# Side-chain swaps in a minibinder against a PEP-CTERM protein

The target is a PEP-CTERM protein-sorting domain-containing protein from Burkholderiales.

Target sequence: MEITMKLHHTLLASATLFACLAVQAQTVSITPSLSNVNLGDTFSVDVAATGFPDKIFGGGYNLAFDPAILQLNAITIPASWEFATSTGLLDPASGTVSDVYFNTFVAPIKGDFLTATLQFTAVGSGTSAISVSESGSFPFGNELGNPVAVTYVNGSVNVAAVPEPSSLTLMLAGVACMGLIGWRKRA

Starting binder sequence: NLYLRMFRIMAKKFNLPEAEEEFEELEEEVEEKLEKGEISEHQYKHYMQFLKGARDYIKEQSQ

Folding the sequences together gives this model.
Amino acid sequence: MEITMKLHHTLLASATLFACLAVQAQTVSITPSLSNVNLGDTFSVDVAATGFPDKIFGGGYNLAFDPAILQLNAITIPASWEFATSTGLLDPASGTVSDVYFNTFVAPIKGDFLTATLQFTAVGSGTSAISVSESGSFPFGNELGNPVAVTYVNGSVNVAAVPEPSSLTLMLAGVACMGLIGWRKRA
Amino acid sequence: NLYLRMFRIMAKKFNLPEAEEEFEELEEEVEEKLEKGEISEHQYKHYMQFLKGARDYIKEQSQ
């Protein structure tokens, strides 16, 4: 019976290793994964692809954000996607963009590449996700026209209501106050 | 998936008569899906724009 118990532990370890390999599959993510901005700031994030082992003709996805916090100003798709592209259908009320897509037939691409840059303005304080998810209509496809399984990774944006004083600035101010106490002692 | 079918047609590159027939079949399917409500007008417009661009691209490569 001890052999049977050891076998179960081995199977669990093997399953964990397979899950780790699946997480390292081709990925589309928001970069940087976290943005810290002030209310009223205009900023950009990238929707970046990483770890694509096969060349693709193109792809697409859906985007979402909290419209009370973020306003989407523009989606810029790199000119290297020379064929039919779309910045999708924006619904400002729901904070969604449906069916962003991009293609290249002259220079199919693999590995790491940029799909789009998103420009936002912070219009409300708080935290908003920037979500990226599969488009059923415009999936990533390889040169054979086969679907490519993609892991999507969201980003996050923190919007401060007032200009954020640096935590280092506050620490230095505190150290300076402590130094002034010590200065009086010496003086 | 209609988008991936378009990729398969593009992969053939050097047989324009065959590609034209496949694009015509795909256009008919896109029209049928719109009529049945299986795709939205937004999706229909993008599929038809893609098909037009793909046929023009194939023609240019065949010259």

All structures and outcomes described here are computational predictions of the interface, not measurements.

## 1. p.Phe50Gln

Binder Phe50, in helix 3, lies against target Phe83, Ala84, Asn103 and Phe105. Swapping it for glutamine brings a large predicted gain, and this mutant becomes the incumbent, the design on which further swaps are made.

Gln50 touches target Ala84 and Tyr101 and hydrogen-bonds to Asn103. Binder Tyr3 also gains a hydrogen bond to the target's Phe102 backbone, and binder Gln43 to target Asp99. Despite the aromatic surroundings, an amide probably fits better because it offers Asn103 a polar partner.

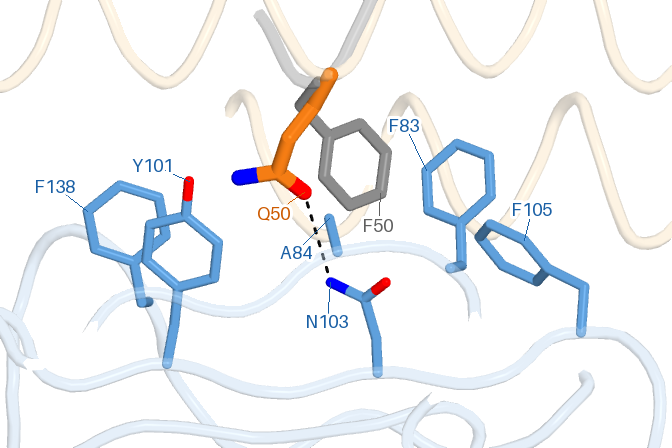
The p.Phe50Gln swap, with the old side chain gray, the new one orange, and target residues including Phe83, Tyr101 and Asn103 blue. Each close-up shows one of several predicted models, with close polar atoms joined by dashes; the text follows the consensus of the predictions, so the two can differ.

## 2. p.His46Val

In helix 3, binder His46 rests on target Tyr101 and hydrogen-bonds to it. Valine here gives a large predicted loss, so histidine stays.

Val46 touches target Tyr101 and Phe138, but its side chain cannot hydrogen-bond, and contacts elsewhere also disappear. Nonpolar contact seems a poor substitute for the polar link to Tyr101.

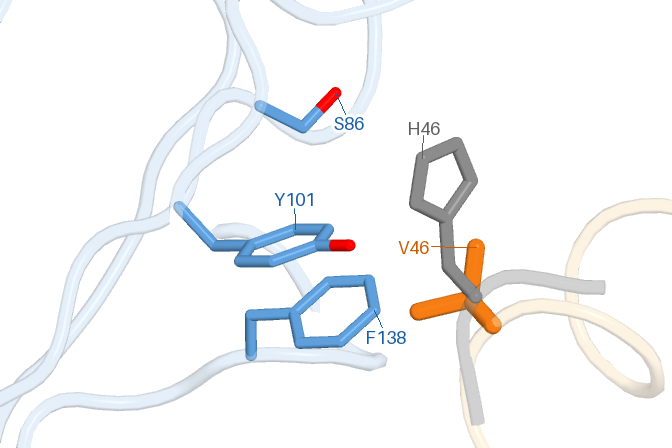
The p.His46Val swap beside target Ser86, Tyr101 and Phe138.

## 3. p.Ala11Arg

The methyl group of binder Ala11, in helix 1, meets target Phe57. With arginine, the predicted loss is large, and the incumbent stands.

Arg11 leaves Phe57 for target Glu143 and Leu144, without forming a salt bridge to the glutamate. The long, charged chain may be too bulky for this site.

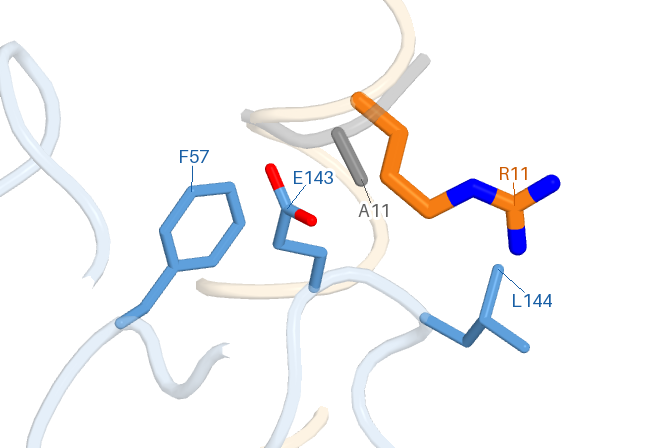
The p.Ala11Arg swap with target Phe57, Glu143 and Leu144.

## 4. p.Gln43Met

Binder Gln43, in helix 3, hydrogen-bonds to target Asp99 and Ser137. Methionine produces a predicted loss and is not kept.

Met43 leans on target Phe138 and gives up those bonds. Because the side chains are similar in size, the missing amide is the likely cause.

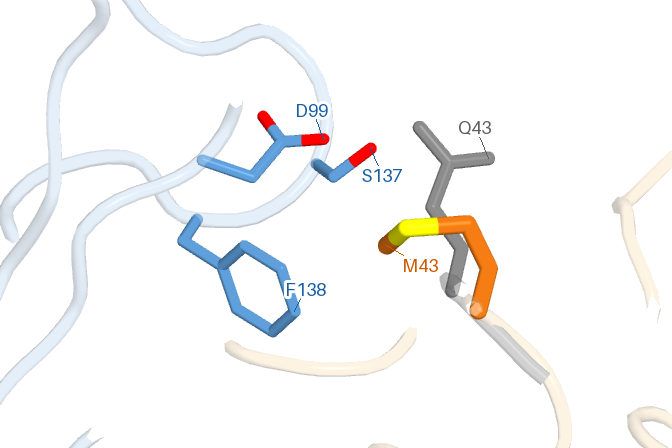
The p.Gln43Met swap near target Asp99, Ser137 and Phe138.

## 5. p.Tyr3Trp

Binder Tyr3, in helix 1, nestles among target Gly59, Asn103, Phe138 and Pro139, hydrogen-bonding to Asn103 and the backbones of Gly59 and Phe102. A predicted loss follows the swap to tryptophan, so tyrosine remains.

Trp3 keeps the same packing partners and adds target Tyr101, but trades the original hydrogen bonds for one to the Pro139 backbone. The larger ring apparently cannot make up for tyrosine's polar network.

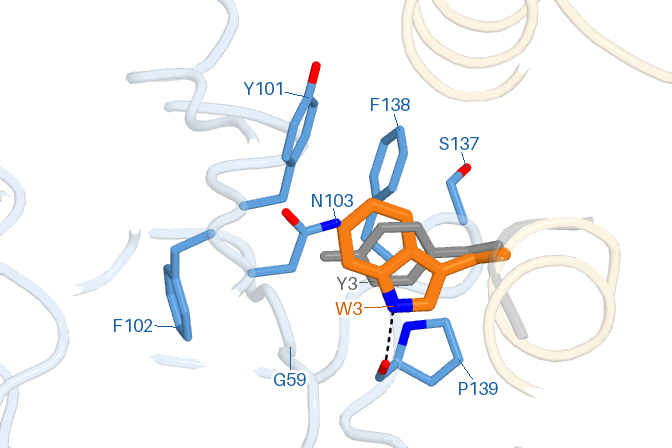
The p.Tyr3Trp swap among target Gly59, Phe102, Asn103 and Pro139.

## 6. p.Ala11Gly

This swap removes the methyl group with which binder Ala11 touches target Phe57. The prediction is essentially unchanged, and the incumbent keeps alanine.

Gly11 only grazes target Phe57 and Glu143. Binder Arg8 loses its hold on target Gly145, while binder Leu4 reaches target Asn146. The methyl contact appears dispensable, suggesting that arginine's problem lies in what it adds.

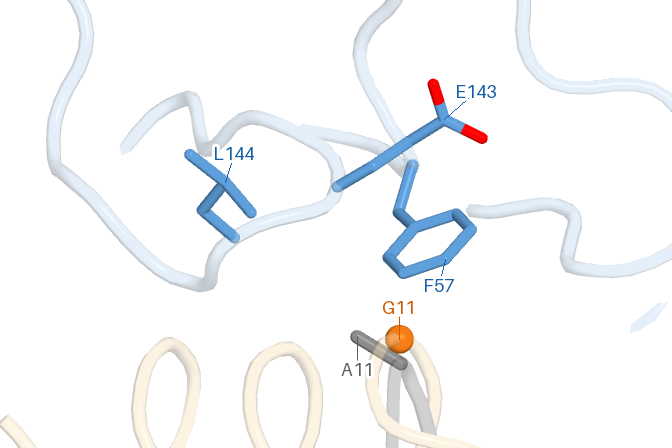
The p.Ala11Gly swap facing target Phe57, Glu143 and Leu144.

## 7. p.Met10Val

Binder Met10, in helix 1, sits against target Phe105. The valine mutant shows a predicted loss and is set aside.

Val10 still reaches Phe105, so its own contacts do not explain the result. Binder Tyr3 loses its bond to target Gly59, and binder Ala11 parts from target Phe57. Perhaps the short, β-branched side chain changes how the helix sits.

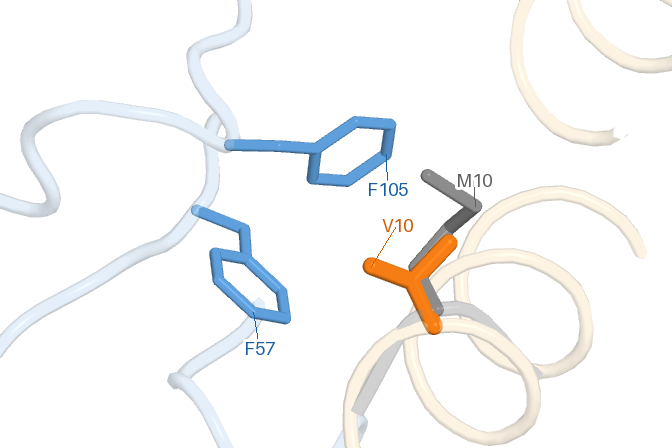
The p.Met10Val swap next to target Phe57 and Phe105.

## 8. p.Phe7Tyr

In helix 1, binder Phe7 is surrounded by target Phe57, Gly58, Asn103, Phe105 and Gly141. Adding a hydroxyl causes a large predicted loss, leaving the incumbent in place.

Tyr7 keeps these neighbours and even hydrogen-bonds to Asn103. However, binder Tyr3 separates from target Gly59, and binder Ala11 from target Phe57. The hydroxyl probably crowds the region that Tyr3 occupies, so a new hydrogen bond can cost more than it returns.

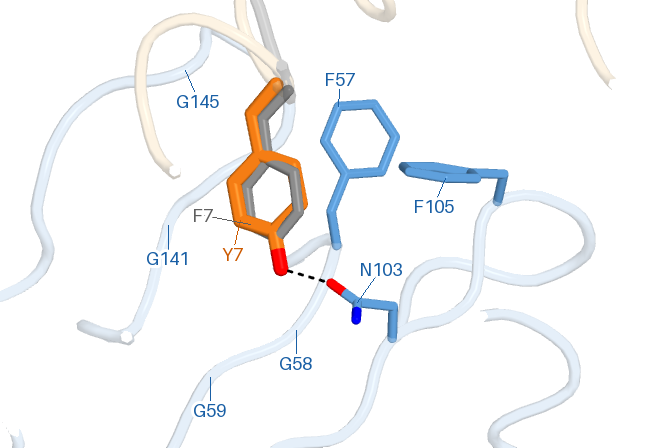
The p.Phe7Tyr swap among target Phe57, Gly59, Asn103 and Phe105.

## 9. p.His42Arg

Binder His42, in helix 3, touches target Leu89. Arginine yields a large predicted gain, and the new incumbent carries p.His42Arg/p.Phe50Gln.

Arg42 retains Leu89, lies along target Gly88, and hydrogen-bonds to target Ser86 and the Gly88 backbone. Its length and guanidinium group likely let it engage polar groups beyond histidine's reach.

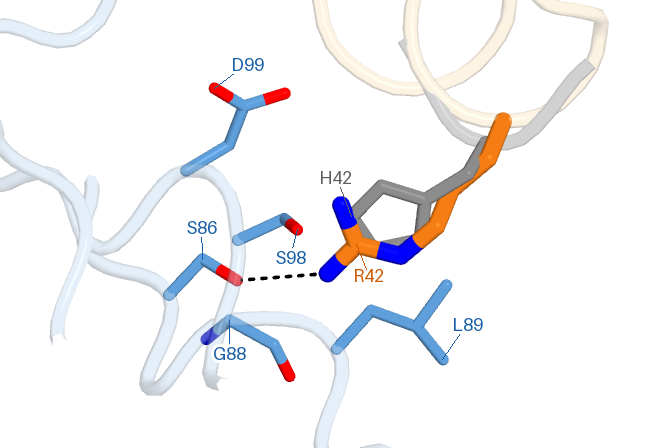
The p.His42Arg swap beside target Ser86, Gly88 and Leu89.

## 10. p.Arg8Lys

Binder Arg8, in helix 1, contacts target Gly145 and hydrogen-bonds to its backbone. The swap to lysine registers a predicted loss and is dropped.

Lys8 still touches Gly145, but its hydrogen bond moves to target Asn146. With the charge conserved, the difference plausibly comes from how arginine engages the loop's backbone.

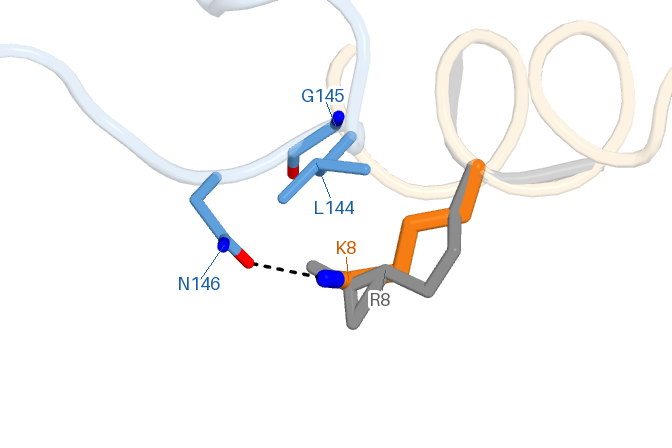
The p.Arg8Lys swap near target Leu144, Gly145 and Asn146.

## 11. p.Leu4Ile

Binder Leu4, in helix 1, rests against target Pro139 and Pro147. Isoleucine is predicted to be about neutral, and leucine is retained.

Ile4 preserves these contacts and adds target Asn146. The loop surface seems to accept either branching pattern.

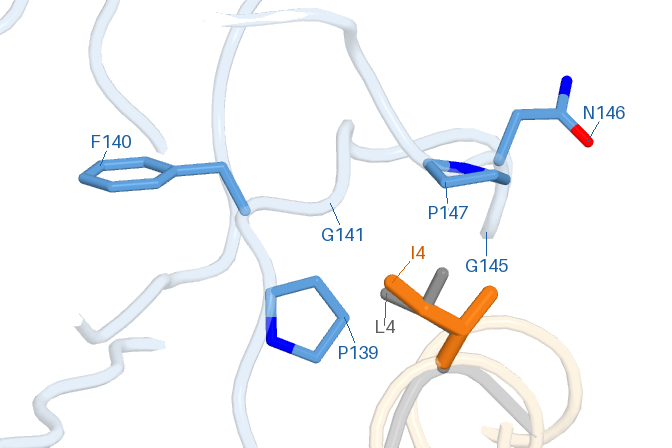
The p.Leu4Ile swap with target Pro139, Asn146 and Pro147.

## 12. p.Ala11Leu

In the current incumbent, binder Ala11 touches target Phe57 and Leu144. Leucine leads to a large predicted loss, so alanine stays.

Leu11 has the same partners, but contacts change along helix 3. Binder Arg42 trades its bond to target Ser86 for a salt bridge with target Asp99, while binder Gln43 and Gln50 lose hydrogen bonds to target Asp99 and Tyr101, respectively. With glycine tolerated and both arginine and leucine costly, size is the likely constraint.

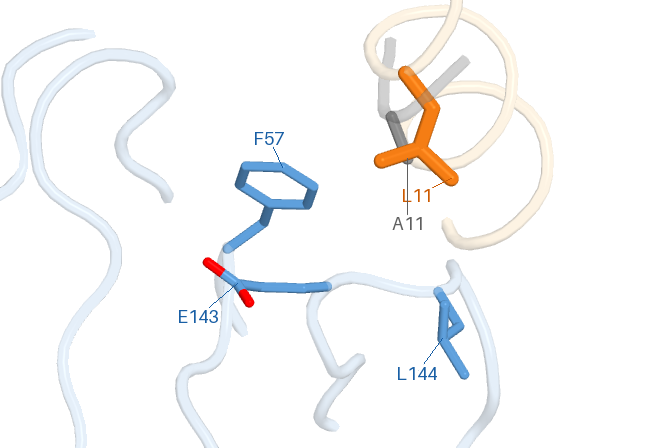
The p.Ala11Leu swap against target Phe57, Glu143 and Leu144.

## 13. p.Ala54Val

Binder Ala54, in helix 3, only brushes target Phe83. The result with valine is a predicted loss, and the incumbent holds.

Val54 makes fuller contact with Phe83, while binder Ala11 loses target Phe57. The contacts offer no clear explanation, though valine's low helix propensity may contribute.

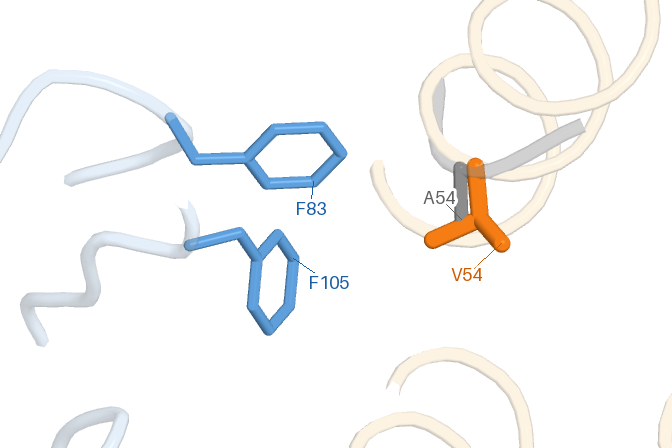
The p.Ala54Val swap near target Phe83 and Phe105.

## 14. p.Phe7Tyr

With Arg42 now in the binder, its Phe7 still contacts target Phe57, Gly58, Asn103, Phe105 and Gly141. Tyrosine again incurs a large predicted loss and is discarded.

Tyr7 hydrogen-bonds to Asn103, but binder Tyr3 loses its packing against target Gly59 and its bond to the target's Phe102 backbone. Disturbance of Tyr3 in both backgrounds supports the crowding interpretation.

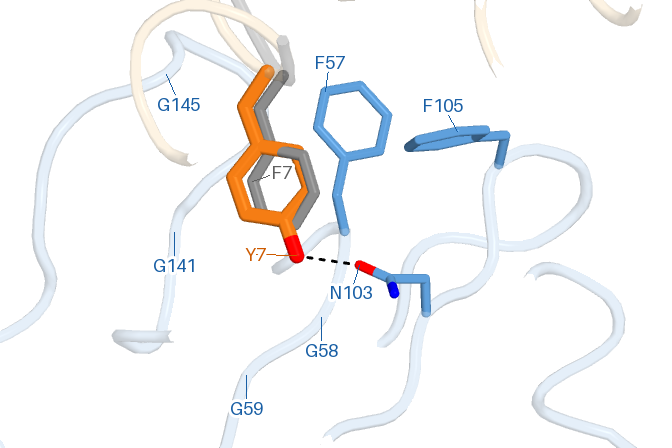
The p.Phe7Tyr swap with target Phe57, Gly58, Gly59 and Asn103.

## 15. p.Gln50Phe

Binder Gln50 now touches target Ala84 and Tyr101 and hydrogen-bonds to Tyr101 and Asn103. Restoring phenylalanine gives a large predicted loss, so glutamine remains.

Phe50 returns to target Phe83, Asn103 and Phe105 without those bonds. This mirrors mutant 1 and again suggests that polar pairing outweighs aromatic contact here.

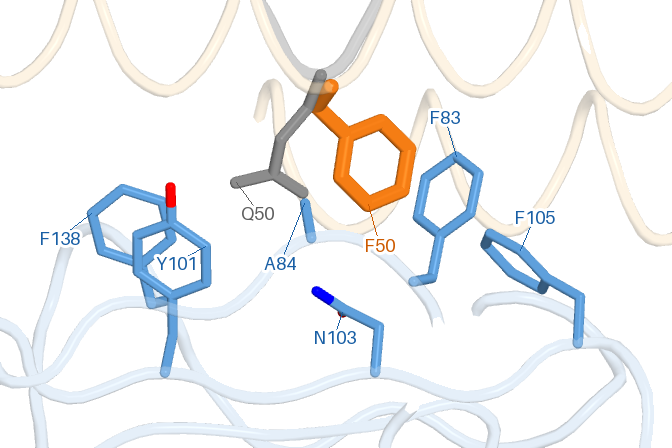
The p.Gln50Phe swap among target Phe83, Tyr101, Asn103 and Phe105.

## The resulting design

The best design is p.His42Arg/p.Phe50Gln, a large predicted gain over the start, with a confidently modelled interface.

Final binder sequence: NLYLRMFRIMAKKFNLPEAEEEFEELEEEVEEKLEKGEISERQYKHYMQQLKGARDYIKEQSQ

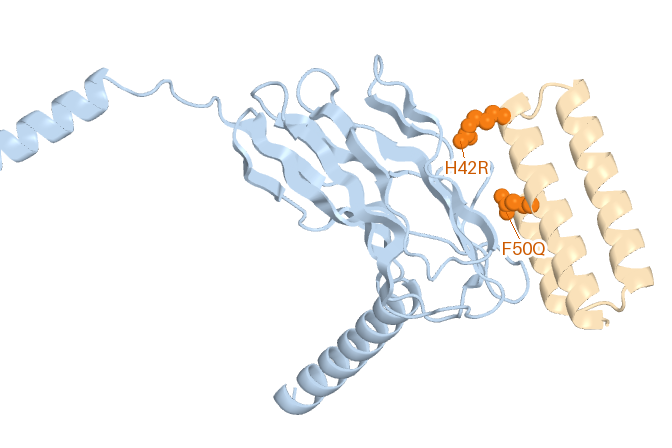
The final complex, with the target pale blue, the binder pale orange, and the changed side chains, Arg42 and Gln50, as orange spheres.

## What this target wants from a binder

On binder helix 3, the predictions favor hydrogen-bonding side chains: Arg42 for target Ser86 and Gly88, Gln43 for target Asp99 and Ser137, His46 for target Tyr101, and Gln50 for target Tyr101 and Asn103.

On binder helix 1, they favor a close fit: Tyr3 with its polar network, Phe7 against target Phe57 and Phe105, Arg8 at the target's Gly145 backbone, and Met10 on target Phe105. Binder position 4 accepts leucine or isoleucine, and position 11 does best when small, as alanine or glycine.

The swaps predicted to be worth avoiding are nonpolar replacements at binder positions 43, 46 and 50, extra bulk at 3 or 11, a hydroxyl at 7, lysine at 8, and valine at 10 or 54.